Antibody Fv replacements against a Desulfobacteraceae DnaJ domain-containing protein

Target, a DnaJ domain-containing protein from Desulfobacteraceae (possibly a single domain): MLKSYLVLGLSLDATDQEIRKKYLQLVKAYSPEKTPETFKEITTAYESIKDQRSRAETELFSALKNMETSETLKSLAAYIKVKRRNPGLQELLNAIN

Starting Fv, with heavy (HC) and light (LC) chains each numbered sequentially: VH: QVQLQESGPGLVKPSETLSLTCTVSGFFVSSSNWHWVRQAPGKGLEWLGVIQNGEDTSYNTPFTSRLTISVDTSKNQFSLKLSSVTAADTAVYYCARDYGDYFDHWGQGTLVTVSS VL: EIVLTQSPDFQSVTPKEKVTITCRASQSVSLLLHWYQQKPDQSPKLLIKHASTLLSGIPSRFSGSGSGTDFTLTINSLEAEDAATYYCQQLIEEPVTFGQGTKLEIK

Predicted starting complex, target first:
Amino acid sequence: MLKSYLVLGLSLDATDQEIRKKYLQLVKAYSPEKTPETFKEITTAYESIKDQRSRAETELFSALKNMETSETLKSLAAYIKVKRRNPGLQELLNAIN
Amino acid sequence: QVQLQESGPGLVKPSETLSLTCTVSGFFVSSSNWHWVRQAPGKGLEWLGVIQNGEDTSYNTPFTSRLTISVDTSKNQFSLKLSSVTAADTAVYYCARDYGDYFDHWGQGTLVTVSS
Amino acid sequence: EIVLTQSPDFQSVTPKEKVTITCRASQSVSLLLHWYQQKPDQSPKLLIKHASTLLSGIPSRFSGSGSGTDFTLTINSLEAEDAATYYCQQLIEEPVTFGQGTKLEIK
Repeated sequence: MLKSYLVLGLSLDATDQEIRKKYLQLVKAYSPEKTPETFKEITTAYESIKDQRSRAETELFSALKNMETSETLKSLAAYIKVKRRNPGLQELLNAIN
Repeated sequence: QVQLQESGPGLVKPSETLSLTCTVSGFFVSSSNWHWVRQAPGKGLEWLGVIQNGEDTSYNTPFTSRLTISVDTSKNQFSLKLSSVTAADTAVYYCARDYGDYFDHWGQGTLVTVSS
Repeated sequence: EIVLTQSPDFQSVTPKEKVTITCRASQSVSLLLHWYQQKPDQSPKLLIKHASTLLSGIPSRFSGSGSGTDFTLTINSLEAEDAATYYCQQLIEEPVTFGQGTKLEIK
């Protein structure tokens, strides 16, 4: 996890948009023909971060779906916004359980 | 299981506004990137625009003056409004989620006919 | 804007034959070229991401290759259920673009 952020040159509090933007910059700069190992490191790192964040958000949504009110969804949207700035959301979700 | 479902009127009169809603389940609409794509009968796929993480929108150039994409976090929905429609806007409209750089989930599509 | 051009536009194919569909990009998309299958009256379905990575549940008769500007989707030993329209797609930069589509029919 920390290694993937280092490979992409990102801070641990990078937003999803910052991560995607950096990924696209890197895959344009490091062609798979000229630098195949670096390209693979970049794509693997991006997929790892993306998968972890998506899994954490899916788990949170599932855990709270039985409280489907407008206030519950509004509170979760605000919480997810904080999570996009903090890569430790999975750790927080584990602590809630 | 992330699921997307389009809803809205199937008929719209010329010059009026086409309005569609995509209901998202299994994931927060305030996260990820949510796209609208359309397909005229017998034609290919045309990207309309995206709302990123519930906040930032980007529209395909031909639609920048007519298209609005918005989100309603309380209903876990995102929406499309396309103003001043003509018969050329008759199409099946899809909502889709991108997973970084490809579309991993699509709605079932809804046909909108602009009747003159 | 990155234009994706597919070839052929249409192909009528006998079952069990090998089918090759090409996608050419107007500028490099690296490996970020994706293939979708769309059956009549259905939504598109992702088959292959990143030029050659087959999605889980997709039959092994499908394969993809290429990088940069030239990409190929191959169906080894076509089956009847493969009759569909196939699209390539890029999202390396906006606007998102698709190829014009390749329609395969069973002869």

All structures were predicted, and every change in binding was computed from them rather than measured.

Trial 1. HC p.Phe27Leu ranked lower than the starting design. In CDR-H1, the phenylalanine ring had rested against target Ser54, Glu57 and Thr58. Leucine held no lasting contact, and neighboring HC Phe28 lost target Leu60 and Ile80, suggesting that the ring both covered this surface and positioned the loop. The starting sequence remained the working design.

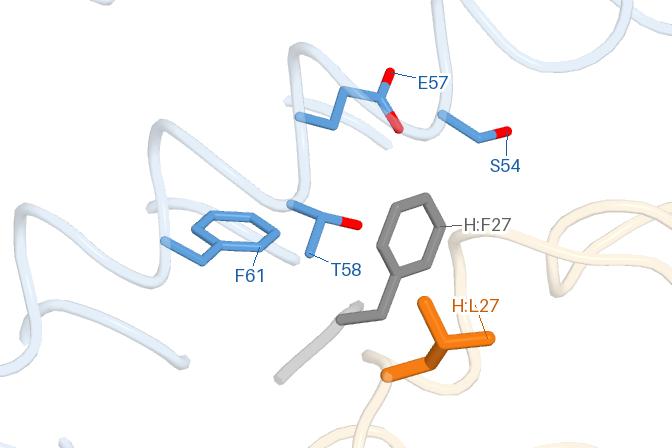
HC p.Phe27Leu with target Ser54, Glu57, Thr58 and Phe61, showing the old side chain in gray, the new one in orange and target residues in blue. The close-ups each come from a single predicted structure, whose polar contacts are dashed; some don't hold up in repeat predictions, and the text doesn't count them.

Trial 2. LC p.Glu93Ser left the ranking about level and was not kept. Serine gave up the CDR-L3 salt bridge to target Lys28 and formed nothing stable instead. That charge pair apparently contributed little, as often happens when water competes for both partners.

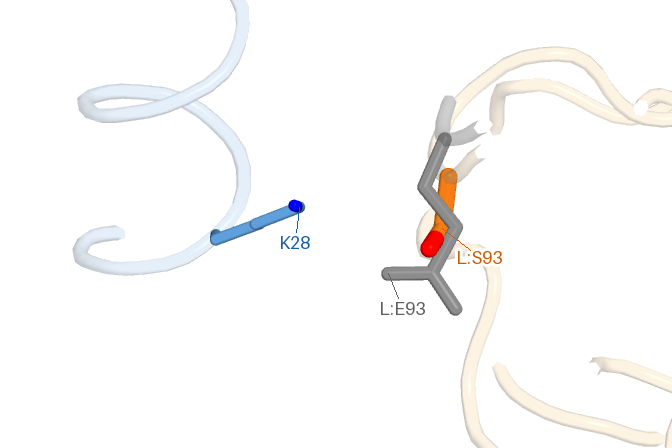
LC p.Glu93Ser with target Lys28.

Trial 3. The predicted effect of HC p.Phe28Ser was neutral. This CDR-H1 phenylalanine had covered hydrophobic target Leu60, Phe61, Leu76 and Ile80, whereas serine found no consistent partner. The binder shifted, however, bringing HC Phe27 against target Arg53 and HC Tyr99 into a hydrogen bond with target Ser54. The rearrangement may have offset the loss. The working design kept phenylalanine.

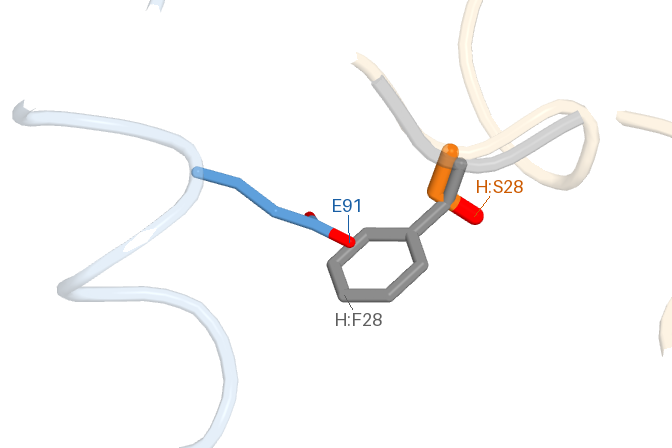
HC p.Phe28Ser with target Glu91, the old binder superimposed on the new pose.

Trial 4. HC p.Phe28Ile + HC p.Asp98Met + LC p.Ile92Thr ranked far lower. The replacements removed the ring from the hydrophobic patch, the CDR-H3 charge paired with target Arg20, and some nonpolar CDR-L3 surface beside target Lys28. The variant could not be placed reliably on the target, so its contacts were unknown, and no single replacement could be blamed.

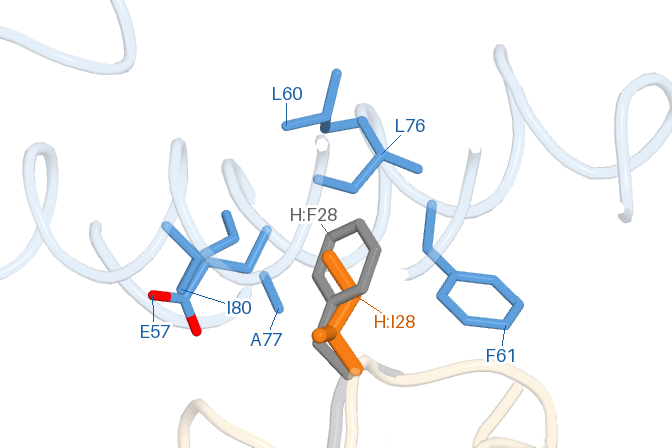
HC p.Phe28Ile, overlaid on the earlier pose, with target Leu60, Phe61, Leu76 and Ile80.

Trial 5. LC p.Ser30Thr was predicted to boost binding and entered the working design. Serine in CDR-L1 had only grazed target Val27, Pro32 and Phe39, while threonine settled against Pro32 and Phe39. Its extra methyl group probably suited those nonpolar rings. Elsewhere, HC Tyr99 gained a hydrogen bond to the backbone of target Asp51, and framework HC Thr73 and Ser74 lost their contacts.

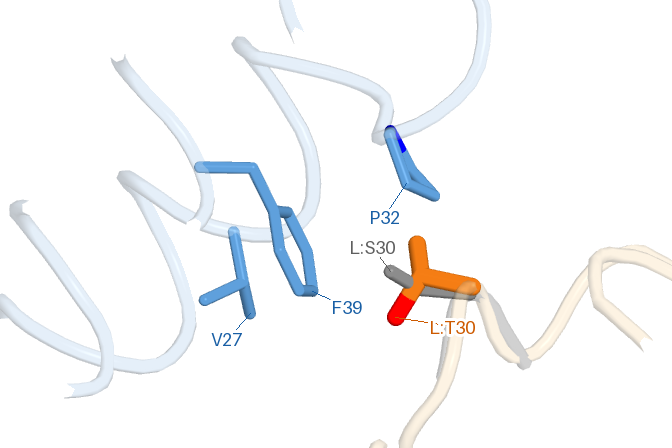
LC p.Ser30Thr with target Val27, Pro32 and Phe39.

Trial 6. For HC p.Asp56Tyr + HC p.Asp98Glu + LC p.Ile92Val, the predicted effect was strongly negative. HC Asp56 in CDR-H2 had hydrogen-bonded to target Gln17, HC Asp98 had lightly touched target Arg20, and LC Ile92 had leaned on target Lys28. No dependable complex emerged to explain the drop. As in trial 4, HC Asp98 and LC Ile92 changed together, leaving their separate roles unresolved.

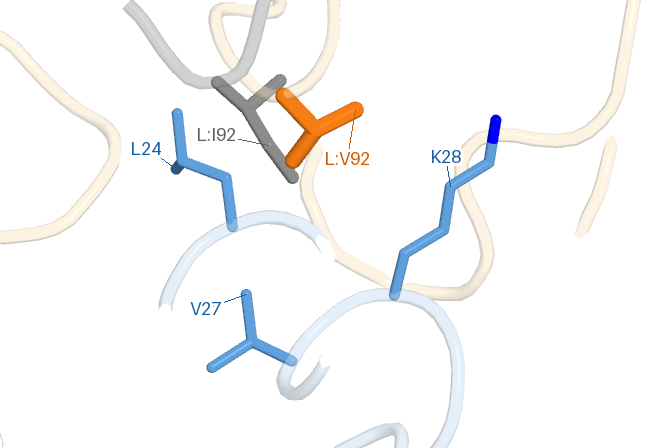
LC p.Ile92Val with target Leu24, Val27 and Lys28.

Trial 7. HC p.Tyr99Met was predicted to diminish binding. The CDR-H3 tyrosine had lain against target Lys50 and Ser54 and hydrogen-bonded with Lys50 and Asp51. Methionine maintained none of this, plausibly because its flexible chain offered neither a flat ring nor a hydroxyl.

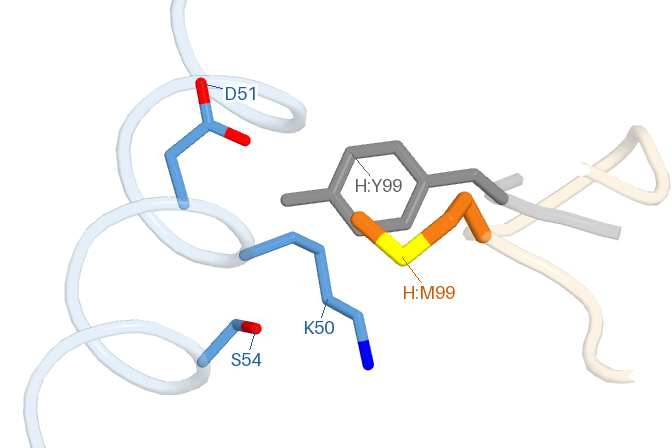
HC p.Tyr99Met with target Lys50, Asp51 and Ser54.

Trial 8. HC p.Arg97Tyr ranked far below the working design. Arginine, at the base of CDR-H3, had only brushed target Ser54, and the variant's placement was uncertain. So slight a contact did not explain the loss, although arginine may have supported the loop's shape.

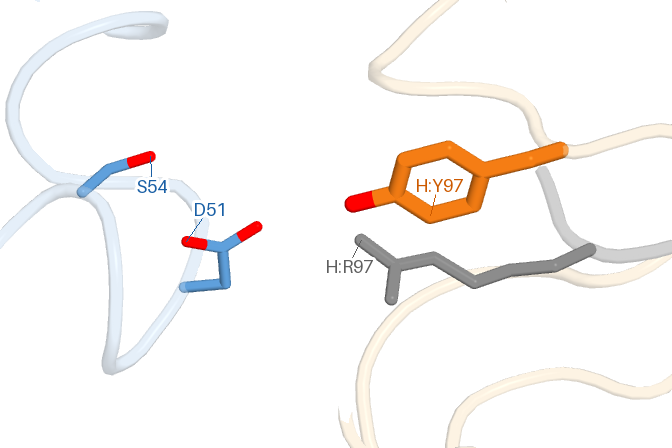
HC p.Arg97Tyr with target Asp51 and Ser54.

Trial 9. HC p.Ser31Tyr had a large negative predicted effect. The small CDR-H1 serine had sat just within reach of target Glu57, and with tyrosine no trustworthy binding arrangement was found. A bulky ring may not have fitted there.

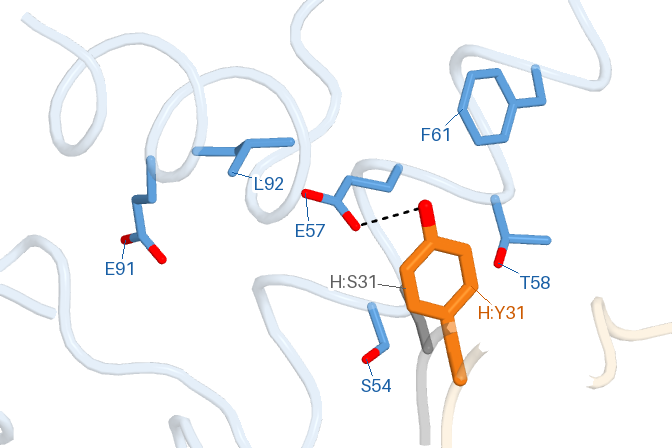
HC p.Ser31Tyr with target Ser54, Glu57, Thr58, Phe61, Glu91 and Leu92.

Trial 10. LC p.Leu32Phe was predicted to diminish binding sharply. Leucine in CDR-L1 had rested on target Tyr23. Phenylalanine kept that contact and reached target Val27, while the LC Leu91 backbone gained a hydrogen bond to target Arg20. These gains did not account for the result; strain from the larger ring was one possibility.

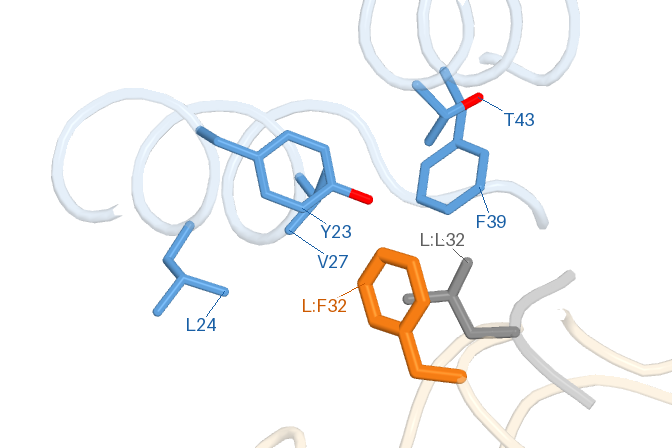
LC p.Leu32Phe with target Tyr23, Leu24, Val27, Phe39 and Thr43.

Trial 11. LC p.Leu91Tyr ranked higher and was carried forward. Leucine in CDR-L3 had made only marginal contact with target Arg20 and Leu24. Tyrosine lay against that arginine and hydrogen-bonded to it through its own backbone. Aromatic rings pair well with arginine side chains, which may have explained the gain.

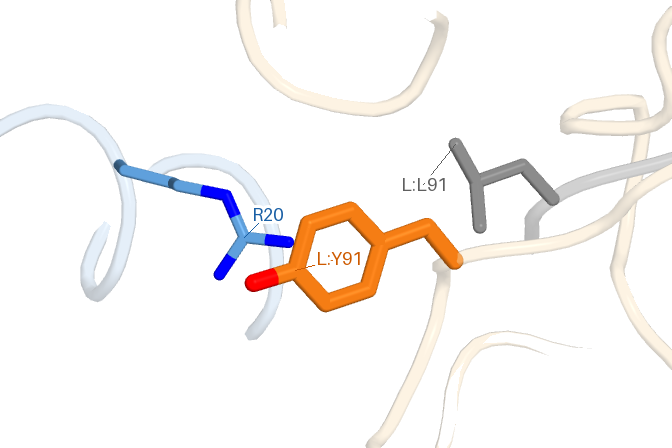
LC p.Leu91Tyr with target Arg20.

Trial 12. HC p.Gln52Asp + HC p.Asn53Ser + LC p.Leu31Met ranked much lower. In CDR-H2, HC Asp52 touched target Gln17 without the hydrogen bond glutamine had made. HC Ser53 gained a bond to Gln17, but HC Asp56 lost its own. In CDR-L1, methionine preserved leucine's contacts with target Pro32 and Phe39, while framework LC Gly68 lost its backbone bond to target Glu33. The cost could have arisen in either chain.

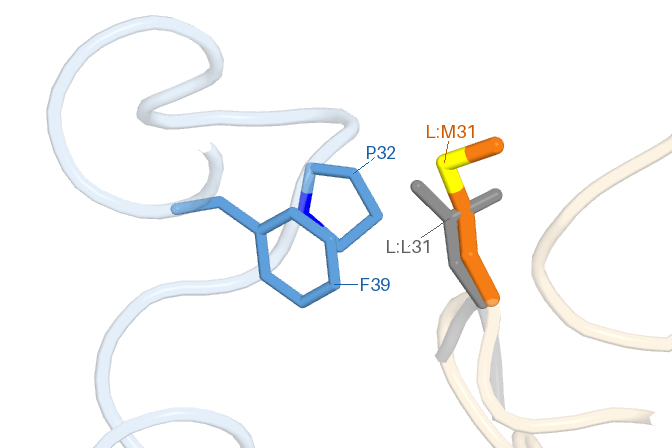
LC p.Leu31Met with target Pro32 and Phe39.

Trial 13. With HC p.Glu55Phe, the ranking was essentially unchanged. This CDR-H2 glutamate had paired with target Lys81 at the start but had no stable partner in the working design. Phenylalanine merely skimmed target Gln17, so little appeared to be lost or gained, and glutamate stayed.

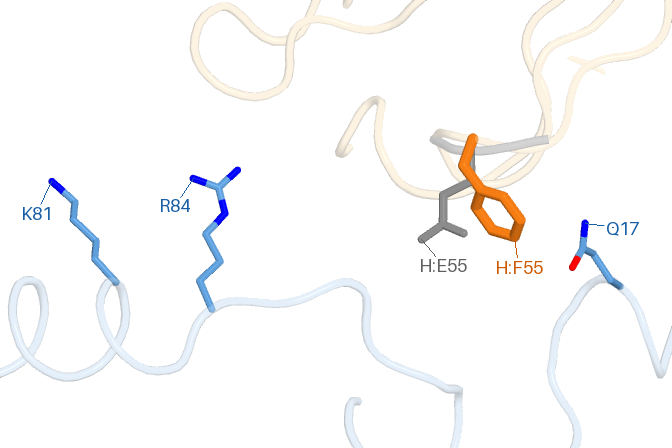
HC p.Glu55Phe with target Gln17, Lys81 and Arg84.

Trial 14. The predicted effect of HC p.Gly100Asp was strongly negative. Glycine in CDR-H3 had hydrogen-bonded to target Arg20 through its backbone, and the aspartate variant could not be positioned with confidence. Despite the nearby positive charge, the site may have lacked room for a side chain or required glycine's backbone freedom.

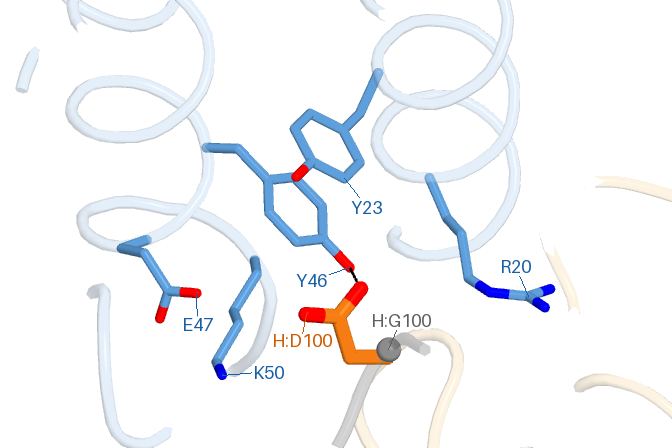
HC p.Gly100Asp with target Arg20, Tyr23, Tyr46, Glu47 and Lys50.

Trial 15. HC p.Gly100Pro ranked far lower. Proline retained the backbone bond to target Arg20 and met target Tyr46. However, HC Tyr99 and LC Gly68 lost their backbone bonds to target Lys50 and Glu33, respectively, and LC Leu32 came away from target Tyr23. Together with trial 14, this suggested that a small, flexible glycine let the surrounding interface seat properly.

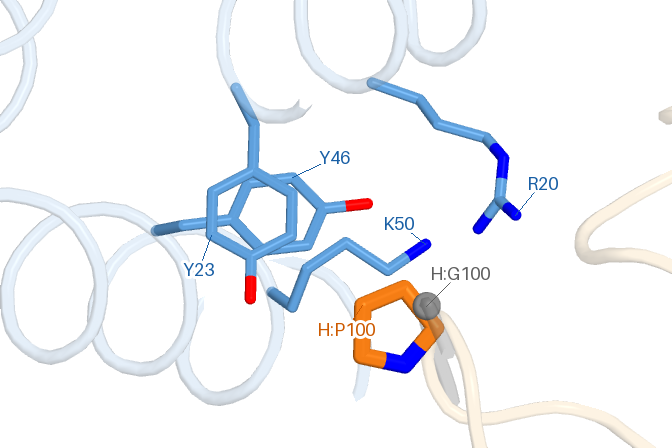
HC p.Gly100Pro with target Arg20, Tyr23, Tyr46 and Lys50.

Trial 16. HC p.Ser31Asn + HC p.Tyr102Arg + LC p.Tyr91Leu had a positive predicted effect and became the working design. HC Ser31 had by then hydrogen-bonded to target Glu57; asparagine bonded to and nestled against both Glu57 and Arg84, apparently fitting where tyrosine had not. In CDR-H3, arginine turned a hydrogen bond with target Glu47 into a salt bridge, and adjacent HC Asp101 gained a bond to target Tyr23. The LC replacement undid trial 11 and surrendered its closer contact with target Arg20. The HC gains probably outweighed that loss, though neither was tested alone.

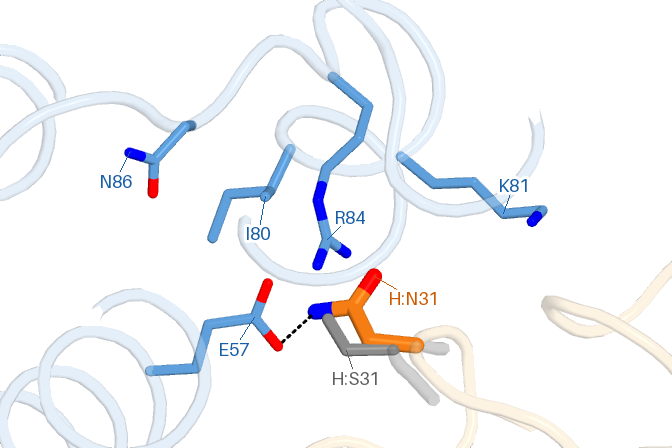
HC p.Ser31Asn with target Glu57, Ile80, Lys81, Arg84 and Asn86.

Trial 17. HC p.Tyr99Phe + HC p.Asp101Thr + HC p.Arg102Tyr ranked lower. Within CDR-H3, phenylalanine stayed against target Lys50 and Ser54 but lost the hydrogen bonds to target Asp51. Threonine removed a negative charge close to target Glu47, yet gave up target Tyr23 and scarcely reached Leu24. Tyrosine reduced the Glu47 salt bridge to a hydrogen bond, and LC Glu93 lost its pairing with target Lys28. Together, these losses seemingly exceeded any relief of repulsion.

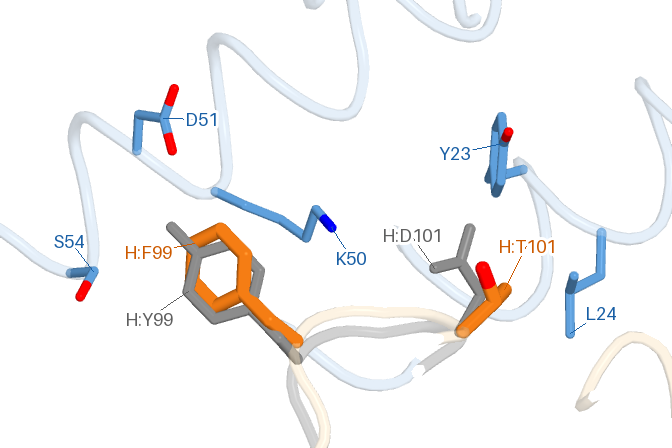
HC p.Tyr99Phe + HC p.Asp101Thr with target Tyr23, Leu24, Lys50, Asp51 and Ser54.

The best design came from trial 16 and carried HC p.Ser31Asn + HC p.Tyr102Arg + LC p.Ser30Thr. It ranked far higher than the start, with a moderately confident predicted interface.

Final sequence: VH: QVQLQESGPGLVKPSETLSLTCTVSGFFVSNSNWHWVRQAPGKGLEWLGVIQNGEDTSYNTPFTSRLTISVDTSKNQFSLKLSSVTAADTAVYYCARDYGDRFDHWGQGTLVTVSS VL: EIVLTQSPDFQSVTPKEKVTITCRASQSVTLLLHWYQQKPDQSPKLLIKHASTLLSGIPSRFSGSGSGTDFTLTINSLEAEDAATYYCQQLIEEPVTFGQGTKLEIK

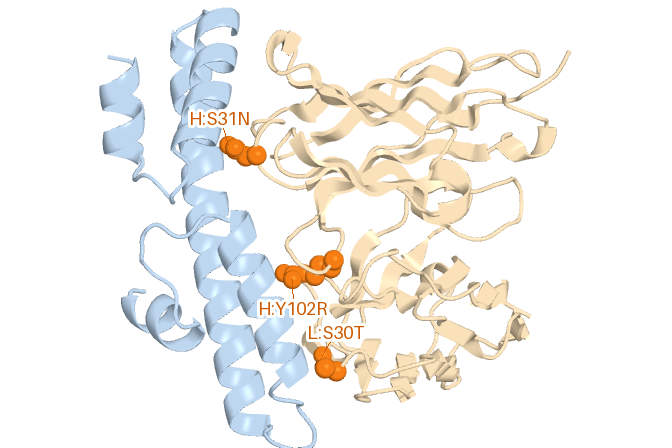
The final complex, with the target pale blue, the binder pale orange and side chains that differ from the start as orange spheres.

Against this target, the predictions favored a CDR-H3 with a hydrogen-bonding aromatic at HC Tyr99, facing target Lys50, Asp51 and Ser54, and glycine at HC 100 beside target Arg20. The best design also matched charges, with HC Asp98 opposite target Arg20 and HC Arg102 opposite target Glu47, although these positions were only changed in combinations. In CDR-H1, the preference was for a ring at HC 27 and a compact polar residue at HC 31 that could reach target Glu57 and Arg84. On the LC, modest nonpolar surfaces suited the site: Thr30 and Leu31 against target Pro32 and Phe39, and Leu32 against target Tyr23. LC Tyr91 helped alone but was never tested with the final HC replacements.

The predictions disfavored bulky rings at HC 31, HC 97 and LC 32, aspartate or proline at HC 100, and loss of the rings at HC 27 or HC 99. HC Phe28, HC Glu55 and LC Glu93 each tolerated the single replacement tried, while an added contact was no guarantee of better predicted binding.